Client: The target is the competence protein ComFB from Bacillota, possibly a single domain of it: MVVNYMEEIVENYLNNVLKTDKTYADTCKCSSCMDDMMAKALNNLKPYYITTKKGEIFAEYSSLETQHQAEVITEVIKAIEFVTKNKKHQ
The starting design is a 92-residue minibinder: SSSNLTLREAAAVFRTLARNMEAAIKDPNATDKERLGILDNLFWAAREVKKHKKVDGKFMRIRHVRSFLRLMEDKKTPAAEKVKELYRYVTQ

Computed backbone of the complex, before any changes:
């Protein structure tokens, strides 16, 4: 199965930031806003397509995740700020 | 492009990376290469924050950012020592 590994990474960082950073305690976390944040971040990151097999992850992918951490976190933060600024929920 | 971060964004990126560094310091299975990689990312984020001269010192602890930048720029300092010093900055 071919998957974009960046989807898993972005989702994990997005959830972590929204859960742990008090600045975002009141940020809307509904499925629509979460989807908007995910799309915004992913559209600004290069996809990293991998093949997965049950329970098998190569050590190379772990090292790659560390290498890209600042870039991913940056795009996650920018996505939260963008969606929050442009939110239409009333 | 990361070069156009607002102060609010740069601060959030720095806080998130600082928490990741704290977790890596506490993780006995983390390697020095992994910790140094996070330190390099945190260095970059600290510089993004520093671009905003009007940063509220109590919020960002500007003294810690300057000390962190100095530590990371010292190529002679061993990675293990850099990790130990960064731990002091993120836990104070």
């Amino acid at each position: 199965m071919v998957v974009n590994y960046m989807e898993e990474i972005v989702e994990n960082y997005l959830n972590n930031v929204l859960k742990t950073d008090k600045t975002y305690a009141d940020t809307c976390k509904c499925s629509s806003c979460m989807d908007d944040m995910m799309a915004k971040a992913l559209n600004n990151l290069k996809p990293y397509y991998i093949t997965t097999k049950k329970g098998e992850i190569f050590a190379e992918y772990s090292s790659l995740e560390t290498q890209h951490q600042a870039e991913v976190i940056t795009e996650v933060i920018k996505a939260i700020e963008f969606v929050t600024k442009n939110k239409k929920h009333q | 492009s990361s070069s156009n971060l607002t102060l609010r964004e740069a601060a959030a990126v720095f806080r998130t990376l600082a928490r990741n560094m704290e977790a890596a310091i506490k993780d006995p299975n983390a390697t020095d290469k992994e910790r140094l990689g996070i330190l390099d990312n945190l260095f970059w984020a600290a510089r993004e924050v520093k671009k905003h001269k009007k940063v509220d010192g109590k919020f960002m602890r500007i003294r810690h950012v300057r000390s962190f930048l100095r530590l990371m720029e010292d190529k002679k300092t061993p990675a293990a020592e850099k990790v130990k010093e960064l731990y002091r900055y993120v836990t104070q």

Client: Which part of the target does the binder meet?

Consultant: It meets a face built mostly from target helices. Tyr13, Asn16, Val17 and Thr20 lie on one stretch, and Thr66 to Ala70, Ile73, Thr74, Ile77, Lys78 and Glu81 on another, with Asp21, Thr23 and Tyr24 in a loop. So there is an oily strip, a polar end and some acidic spots. The binder covers it with Leu5 in a loop, helix 1 from Arg8 to Asn20, and helix 2 around Asn41 and Trp44. Everything here is computed: a model predicts each structure and its judgement of the interface settles each outcome, with no laboratory measurement behind either.

Client: Take T16L first. Binder Thr16 sits in helix 1 against the target's Ile73. Does the edit give the target a stronger predicted partner than the baseline, which for now is the starting design?

Consultant: No, an equivalent one by prediction, so the baseline stays. Leu16 still meets Ile73 and adds Tyr13 and Val17. The larger oily side chain probably explains the wider reach, but the extra contact brings no predicted gain.

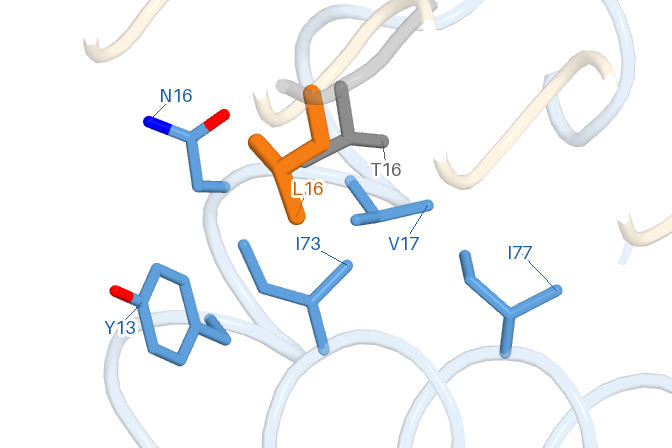
T16L in close-up, with the old side chain gray, the new one orange, and the target's Tyr13, Val17 and Ile73 among the residues in blue. The close-ups each come from a single predicted structure, whose polar contacts are dashed; some don't hold up in repeat predictions, and the text doesn't count them.

Client: Next, a mutant with R8Y and L17F, both in helix 1. Arg8 forms a salt bridge with the target's Glu81, and Leu17 nestles against Gln69, Ala70 and Ile73. Is complex formation predicted to be favoured or disfavoured?

Consultant: Strongly disfavoured, in the prediction, and the baseline is unchanged. Tyr8 still touches Glu81 and hydrogen-bonds to Tyr24, but the salt bridge is gone. Phe17 keeps Ile73, gains Thr66 and loses Gln69 and Ala70. An uncharged Tyr cannot pair with Glu81 as Arg does, which may contribute, but this mutant cannot divide the blame.

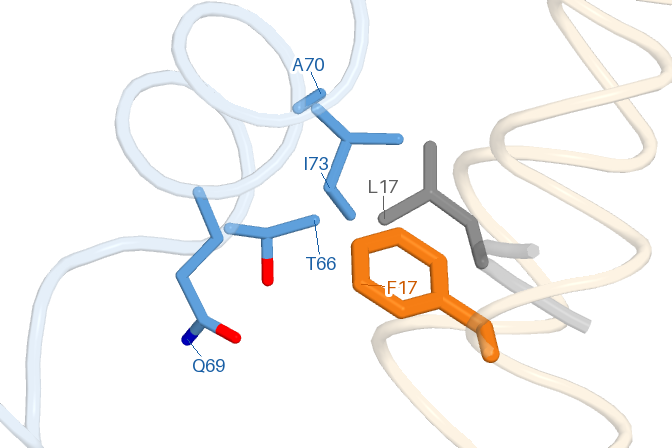
L17F in close-up, beside the target's Thr66, Gln69, Ala70 and Ile73.

Client: Now L5Y. Leu5, in the loop before helix 1, rests on the target's Thr74 and Lys78. Is predicted binding preserved, improved or reduced?

Consultant: Much reduced, according to the model, so the baseline holds. Yet Tyr5 touches the same two residues, and elsewhere Arg19 even gains a salt bridge with the target's Asp21. The contacts don't explain the drop.

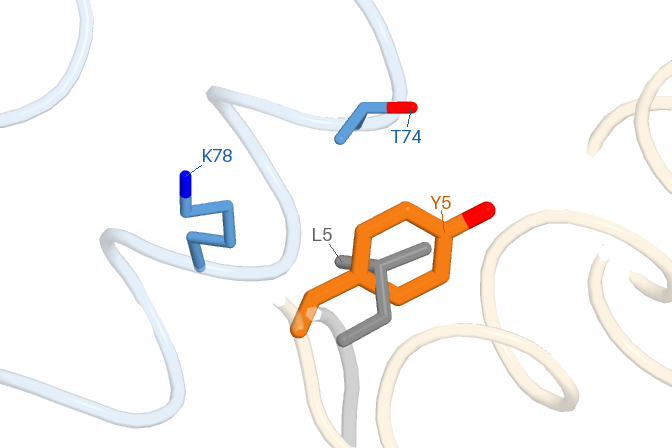
L5Y in close-up, beside the target's Thr74 and Lys78.

Client: What about N41Q, in helix 2? The Asn41 side chain hydrogen-bonds to the target's backbone at Thr66, and the residue also lies against Ala70. Does the edit make a stronger predicted partner?

Consultant: Yes, a stronger partner is predicted, and N41Q joins the baseline. The Gln41 side chain hydrogen-bonds to the backbone of Thr66, Gln69 and Ala70, and it also lies against the last two. Gln carries the same amide as Asn on a longer side chain, which likely lets it reach more of this polar stretch. Binder Asn20 also gains a hydrogen bond to the target's Tyr13.

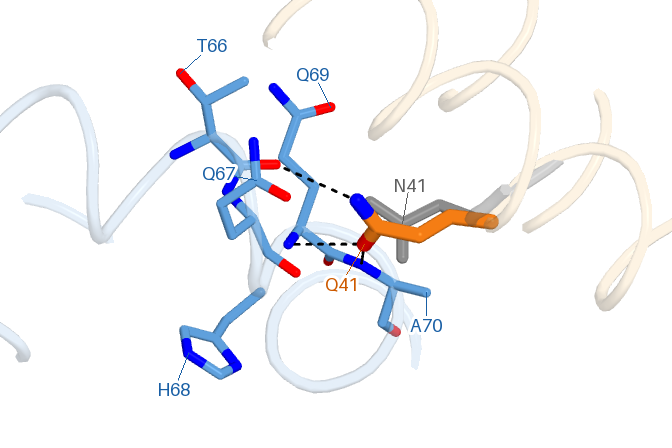
N41Q in close-up, beside the target's Thr66, Gln69 and Ala70.

Client: On that baseline, consider R8Y with E9K. Arg8 holds its salt bridge with the target's Glu81, while its neighbour Glu9 touches Ile77 and Glu81. Is formation of the complex favoured or disfavoured in the prediction?

Consultant: Strongly disfavoured, as modelled, and the baseline stays. Tyr8 has no lasting contact with the target. Lys9 takes over the salt bridge with Glu81 and touches Ile77 and Lys78. Moving the positive charge one residue along evidently doesn't make up for the rest, though which edit costs more is unknown.

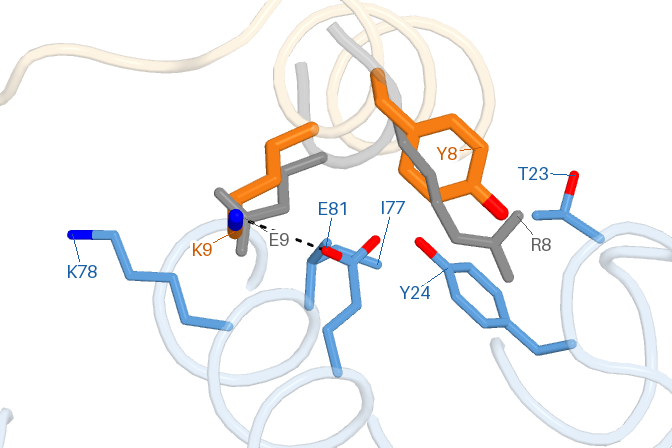
R8Y and E9K in close-up, beside the target's Tyr24, Ile77, Lys78 and Glu81.

Client: Then R8Y with I38L. Arg8 is as before, and Ile38, in helix 2, leans on the target's Gln69. What happens to predicted binding?

Consultant: It is reduced, by the model's estimate, so the baseline remains. Tyr8 touches Glu81 without a salt bridge, and Leu38 still leans on Gln69. Binder Asn20 loses its hydrogen bond to Tyr13, and Ala12 loses Tyr24. The missing charge at position 8 is a plausible cause, but I38L cannot be cleared.

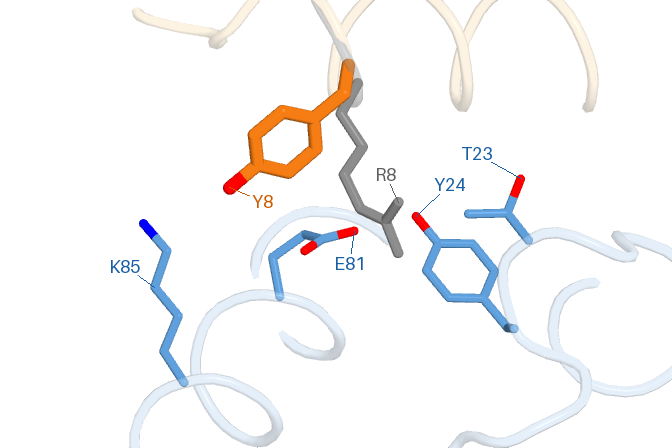
R8Y in close-up, beside the target's Thr23, Tyr24 and Glu81.

Client: Consider G37S with F59D. Gly37, in helix 2, only grazes the target's Gln67, and Phe59, in helix 3, has no steady contact with the target. Is the mutant a stronger predicted partner?

Consultant: Yes, the model expects a stronger one, and both edits enter the baseline. Ser37 grazes Thr66 and Gln67, while Asp59 still touches nothing on the target. Binder Thr16 now reaches Tyr13. These small changes don't account for the gain, and the two edits are never separated.

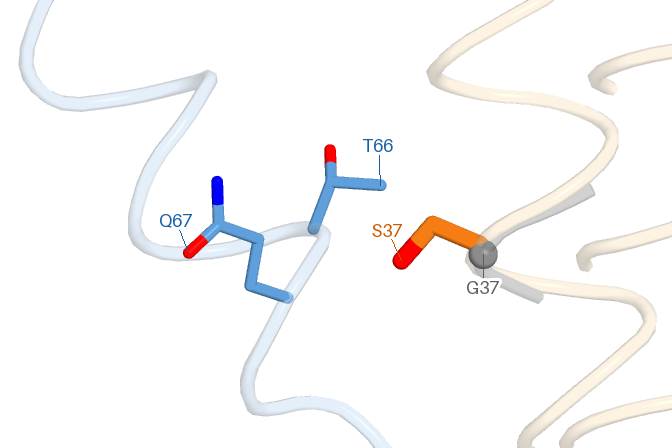
G37S in close-up, beside the target's Thr66 and Gln67.

Client: And E34I? Glu34, in helix 2, touches the target's Thr66. Is predicted complex formation favoured or disfavoured?

Consultant: Neither; the prediction is essentially unaffected, and the baseline keeps Glu34. Ile34 only brushes Thr66, while Arg19 picks up a salt bridge with Asp21. The contact at position 34 seems to matter little, whether the side chain is charged or oily.

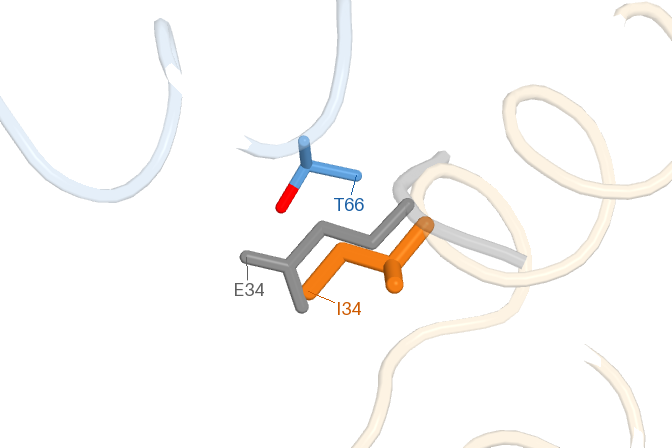
E34I in close-up, beside the target's Thr66.

Client: Next, A12Y with R19M, both in helix 1. Ala12 fits against the target's Tyr24 and Ile77, and Arg19 touches and hydrogen-bonds to Thr20. Is predicted binding preserved, improved or reduced?

Consultant: Reduced, in the model's view, so the baseline stands. Tyr12 gains plenty: a hydrogen bond to Asp21 and contact with Asp21, Tyr24, Ile73 and Ile77. Met19 has no steady contact. Around them, Leu5 loses Lys78, Arg8 no longer lies against Glu81, and Glu9 ends up near Glu81, like charge beside like. The bulk of Tyr12 may disturb these neighbours, but the effect of R19M is mixed in.

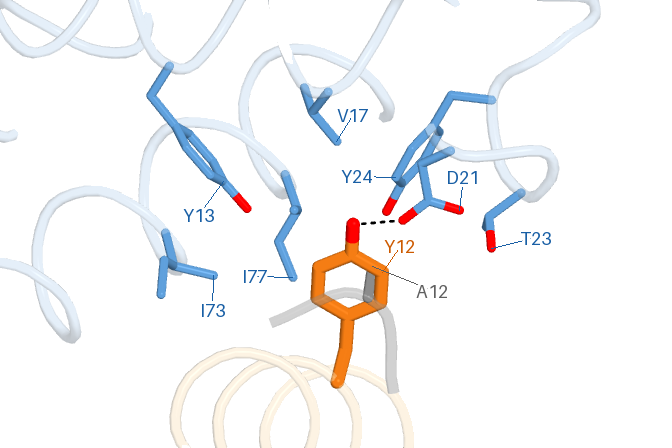
A12Y in close-up, beside the target's Asp21, Tyr24, Ile73 and Ile77.

Client: Now L5N with I38N. Leu5 rests on the target's Thr74 and Lys78, and Ile38 on Thr66 and Gln69. Does this pair give a stronger predicted partner?

Consultant: No, a far weaker one is predicted, and the baseline doesn't move. Asn5 loses its steady contact with the target. Asn38 hydrogen-bonds to Gln69 but leaves Thr66, and both Thr16 and Asn20 let go of Tyr13. Swapping two oily side chains for polar ones probably costs more than one hydrogen bond returns, though neither swap is tested alone.

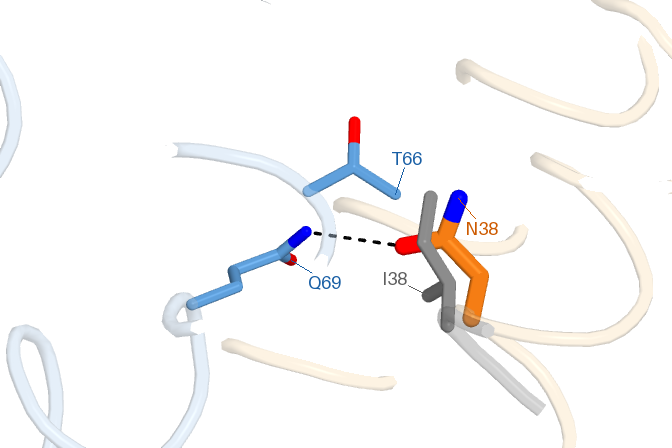
I38N in close-up, beside the target's Thr66 and Gln69.

Client: What of L5E with Q41H? Leu5 has the same contacts as before, and the Gln41 side chain hydrogen-bonds to the backbone of the target's Thr66, Gln69 and Ala70. Is the complex predicted to be favoured?

Consultant: No, it is strongly disfavoured in the prediction, so the baseline is kept. The model cannot place this mutant reliably on the target, so its new contacts can't be read. Glu5 puts a charge where an oily side chain sat, which may hurt, but His41 could be equally responsible.

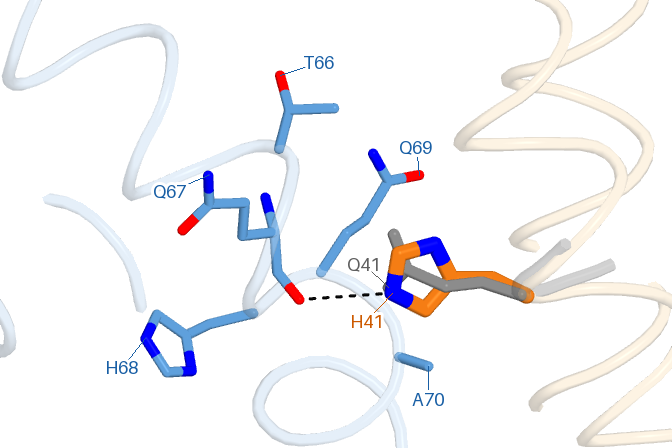
Q41H in close-up, beside the target's Thr66, Gln69 and Ala70.

Client: Then R19K alone. Arg19 touches and hydrogen-bonds to the target's Thr20. What becomes of predicted binding?

Consultant: It is preserved, as far as the model can tell, and the baseline keeps Arg19. Lys19 retains the hydrogen bond to Thr20 but not the broader contact. Lys is also positive and able to hydrogen-bond, which probably makes it an adequate substitute.

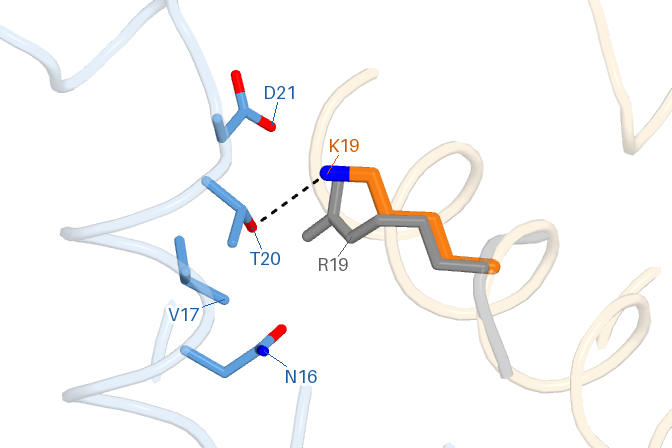
R19K in close-up, beside the target's Thr20 and Asp21.

Client: And R15K? Arg15, in helix 1, makes a salt bridge with the target's Asp21 and a hydrogen bond to Thr23. Is the edited binder a stronger predicted partner?

Consultant: No, an equivalent one is predicted, so the baseline stays. Lys15 keeps the salt bridge with Asp21 but drops the bond to Thr23, and Arg19 loses its hydrogen bond to Thr20. The retained positive charge likely matters most here.

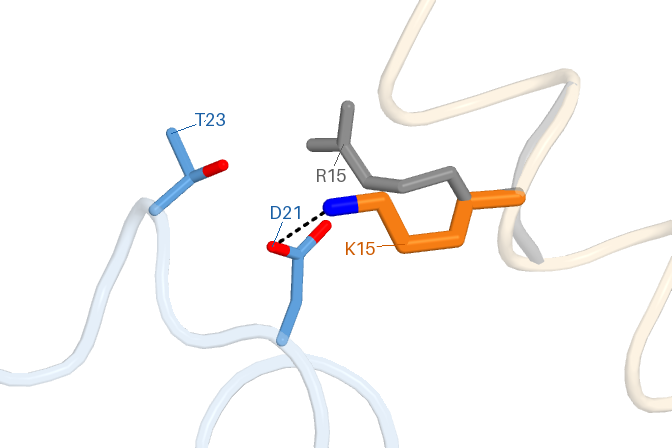
R15K in close-up, beside the target's Asp21 and Thr23.

Client: Now I38M alone. Ile38 sits against the target's Thr66 and Gln69. Is formation of the complex predicted to be favoured or disfavoured?

Consultant: Strongly disfavoured, the model predicts, and the baseline keeps Ile38. The placement of the mutant is too uncertain to read contacts from. Met is oily too, so oiliness alone doesn't seem to be enough here; its longer, unbranched shape may fit less well.

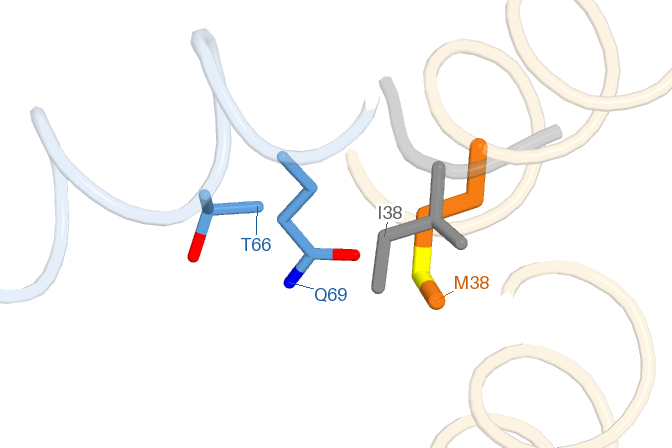
I38M laid onto the earlier design's pose, beside the target's Thr66 and Gln69.

Client: Consider G57A with R61K, both in helix 3. Neither Gly57 nor Arg61 has a steady contact with the target. What does the model expect for binding?

Consultant: It expects improved binding, and both edits join the baseline. Ala57 and Lys61 don't touch the target either. Leu17 gains Gln69 while Ile38 gives it up and keeps Thr66. The contacts don't explain the gain, and it can't be assigned to one edit.

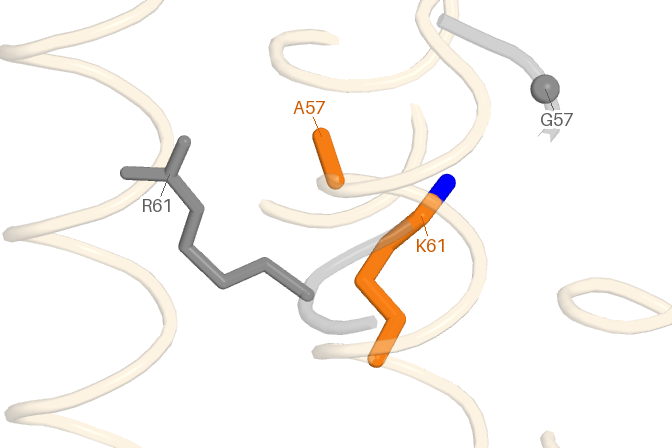
G57A and R61K, with the old binder laid onto the new pose and no target residue close enough to be drawn.

Client: Next, E9D with R15P in helix 1. Glu9 touches the target's Ile77 and Glu81, and Arg15 bonds with Asp21 and Thr23. Is this a stronger predicted partner?

Consultant: No, a far weaker one, by prediction, so the baseline holds. Again the modelled position is too unsure for contacts to be read. Pro15 cannot offer the positive charge that Asp21 meets in both Arg and Lys, a likely handicap, but E9D is untested alone.

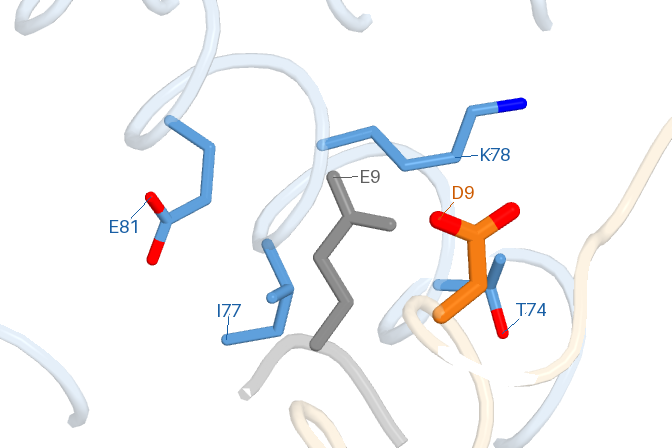
E9D laid onto the earlier design's pose, beside the target's Thr74, Ile77, Lys78 and Glu81.

Client: What about L17F by itself? Leu17 now touches the target's Gln69, Ala70 and Ile73. Is complex formation favoured in the prediction?

Consultant: No, it is strongly disfavoured as computed, and the baseline keeps Leu17. Phe17 meets Thr66 and Gln69 but loses Ala70 and Ile73, and the whole binder shifts. Glu9 swaps Glu81 for Thr74, and Ala12 loses Tyr24. The bulkier aromatic ring probably doesn't fit this spot. Since the edit is alone here, L17F is enough to cause a large predicted loss, in keeping with its earlier pairing with R8Y.

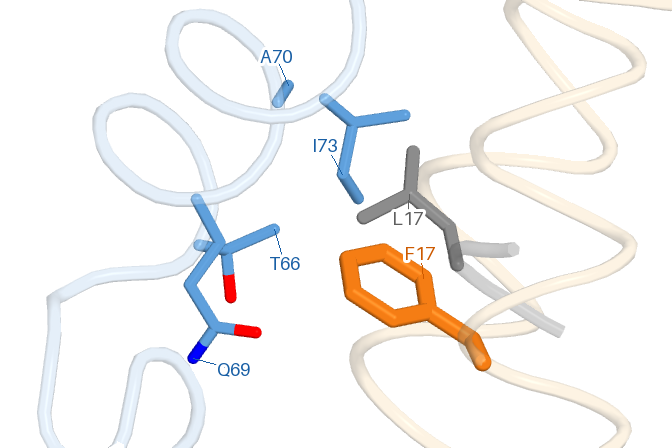
L17F in close-up on the current baseline, beside the target's Thr66, Gln69, Ala70 and Ile73.

Client: Then R8K alone. Arg8 has its salt bridge with the target's Glu81. Is predicted binding preserved, improved or reduced?

Consultant: Preserved, on the model's reckoning, so Arg8 stays in the baseline. Lys8 keeps the salt bridge and also touches Thr23 and Tyr24. As at position 15, keeping the positive charge appears to suffice.

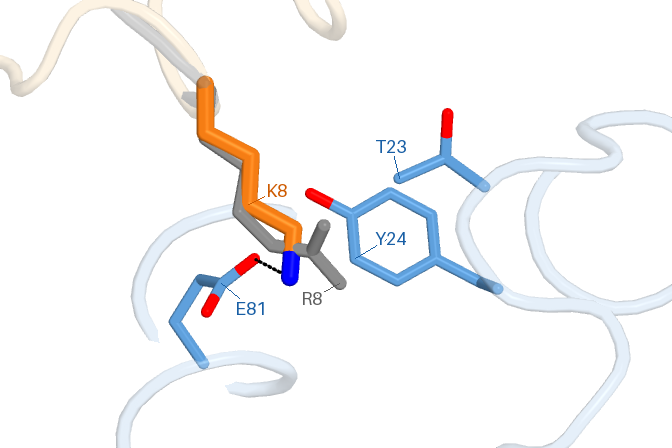
R8K in close-up, beside the target's Thr23, Tyr24 and Glu81.

Client: Finally, I38S with Q41I in helix 2. Ile38 touches the target's Thr66, and the Gln41 side chain hydrogen-bonds to the backbone of Thr66, Gln69 and Ala70. Does the pair make a stronger predicted partner?

Consultant: No, a far weaker one is predicted, and the baseline is unchanged. Ser38 has no steady contact. Ile41 touches Thr66 and Ala70, but its oily side chain cannot hydrogen-bond, a probable cost at this polar stretch. How much I38S adds is unknown.

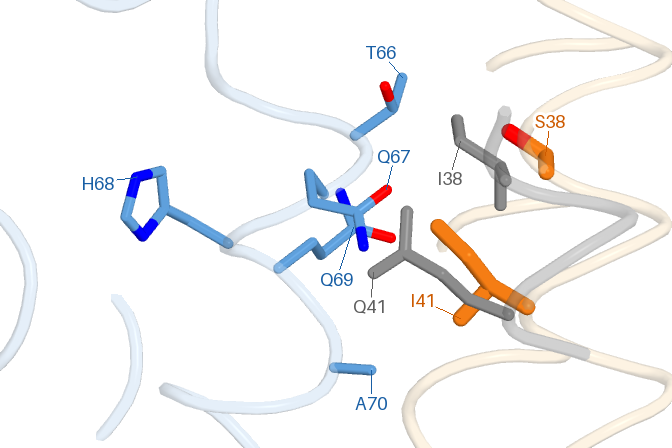
I38S and Q41I in close-up, beside the target's Thr66, Gln69 and Ala70.

Client: Which design comes out best?

Consultant: The baseline as it now stands, which carries N41Q, G37S, F59D, G57A and R61K. It is predicted to be a far better binder than the starting design, with a confidently modelled interface: SSSNLTLREAAAVFRTLARNMEAAIKDPNATDKERLSILDQLFWAAREVKKHKKVDAKDMKIRHVRSFLRLMEDKKTPAAEKVKELYRYVTQ

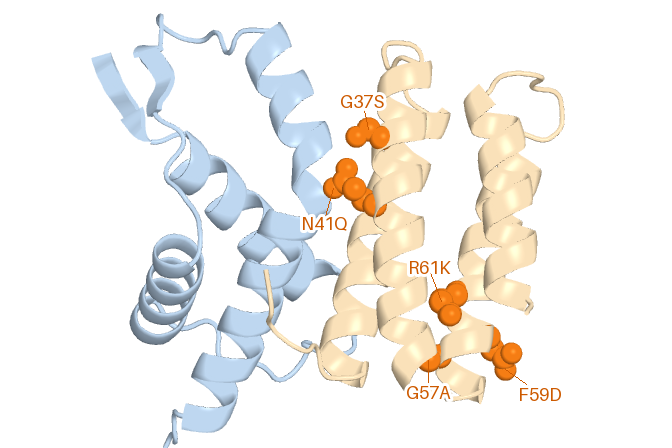
The whole final complex, with the target in pale blue, the binder in pale orange, and the side chains that differ from the start as orange spheres.

Client: So what does this target want from a binder?

Consultant: The predictions favor an oily core with polar and positively charged side chains around it. At position 17, keep Leu against Ala70 and Ile73; Phe is heavily penalised even alone. At position 38, keep Ile, since Met alone fares far worse, and Leu, Asn and Ser appear only in losing pairs. At position 5, keep Leu: Tyr alone is a large loss, and Asn and Glu fail in company.

At position 41, the favored side chain is Gln, long enough to hydrogen-bond to the backbone from Thr66 to Ala70. Asn is predicted to be weaker, and His and Ile sit in pairs that do badly.

Positions 8 and 15 call for a positive charge facing Glu81 and Asp21, and Arg or Lys serves equally well. Avoid Tyr at 8 and Pro at 15, with the caution that neither is tested alone. Position 19 also accepts Arg or Lys beside Thr20, while Met appears only in a losing pair. Small Ala12 and acidic Glu9 are best left alone, though their replacements, too, are tested only in pairs.

Positions 16 and 34 are tolerant: an oily side chain at either changes little. Val13, Asn20 and Trp44 touch the target but are never varied, so their importance is open. Lastly, the pairs G37S with F59D and G57A with R61K improve the prediction with little or no direct contact, so residues away from the interface deserve attention too, even where the reason is unclear.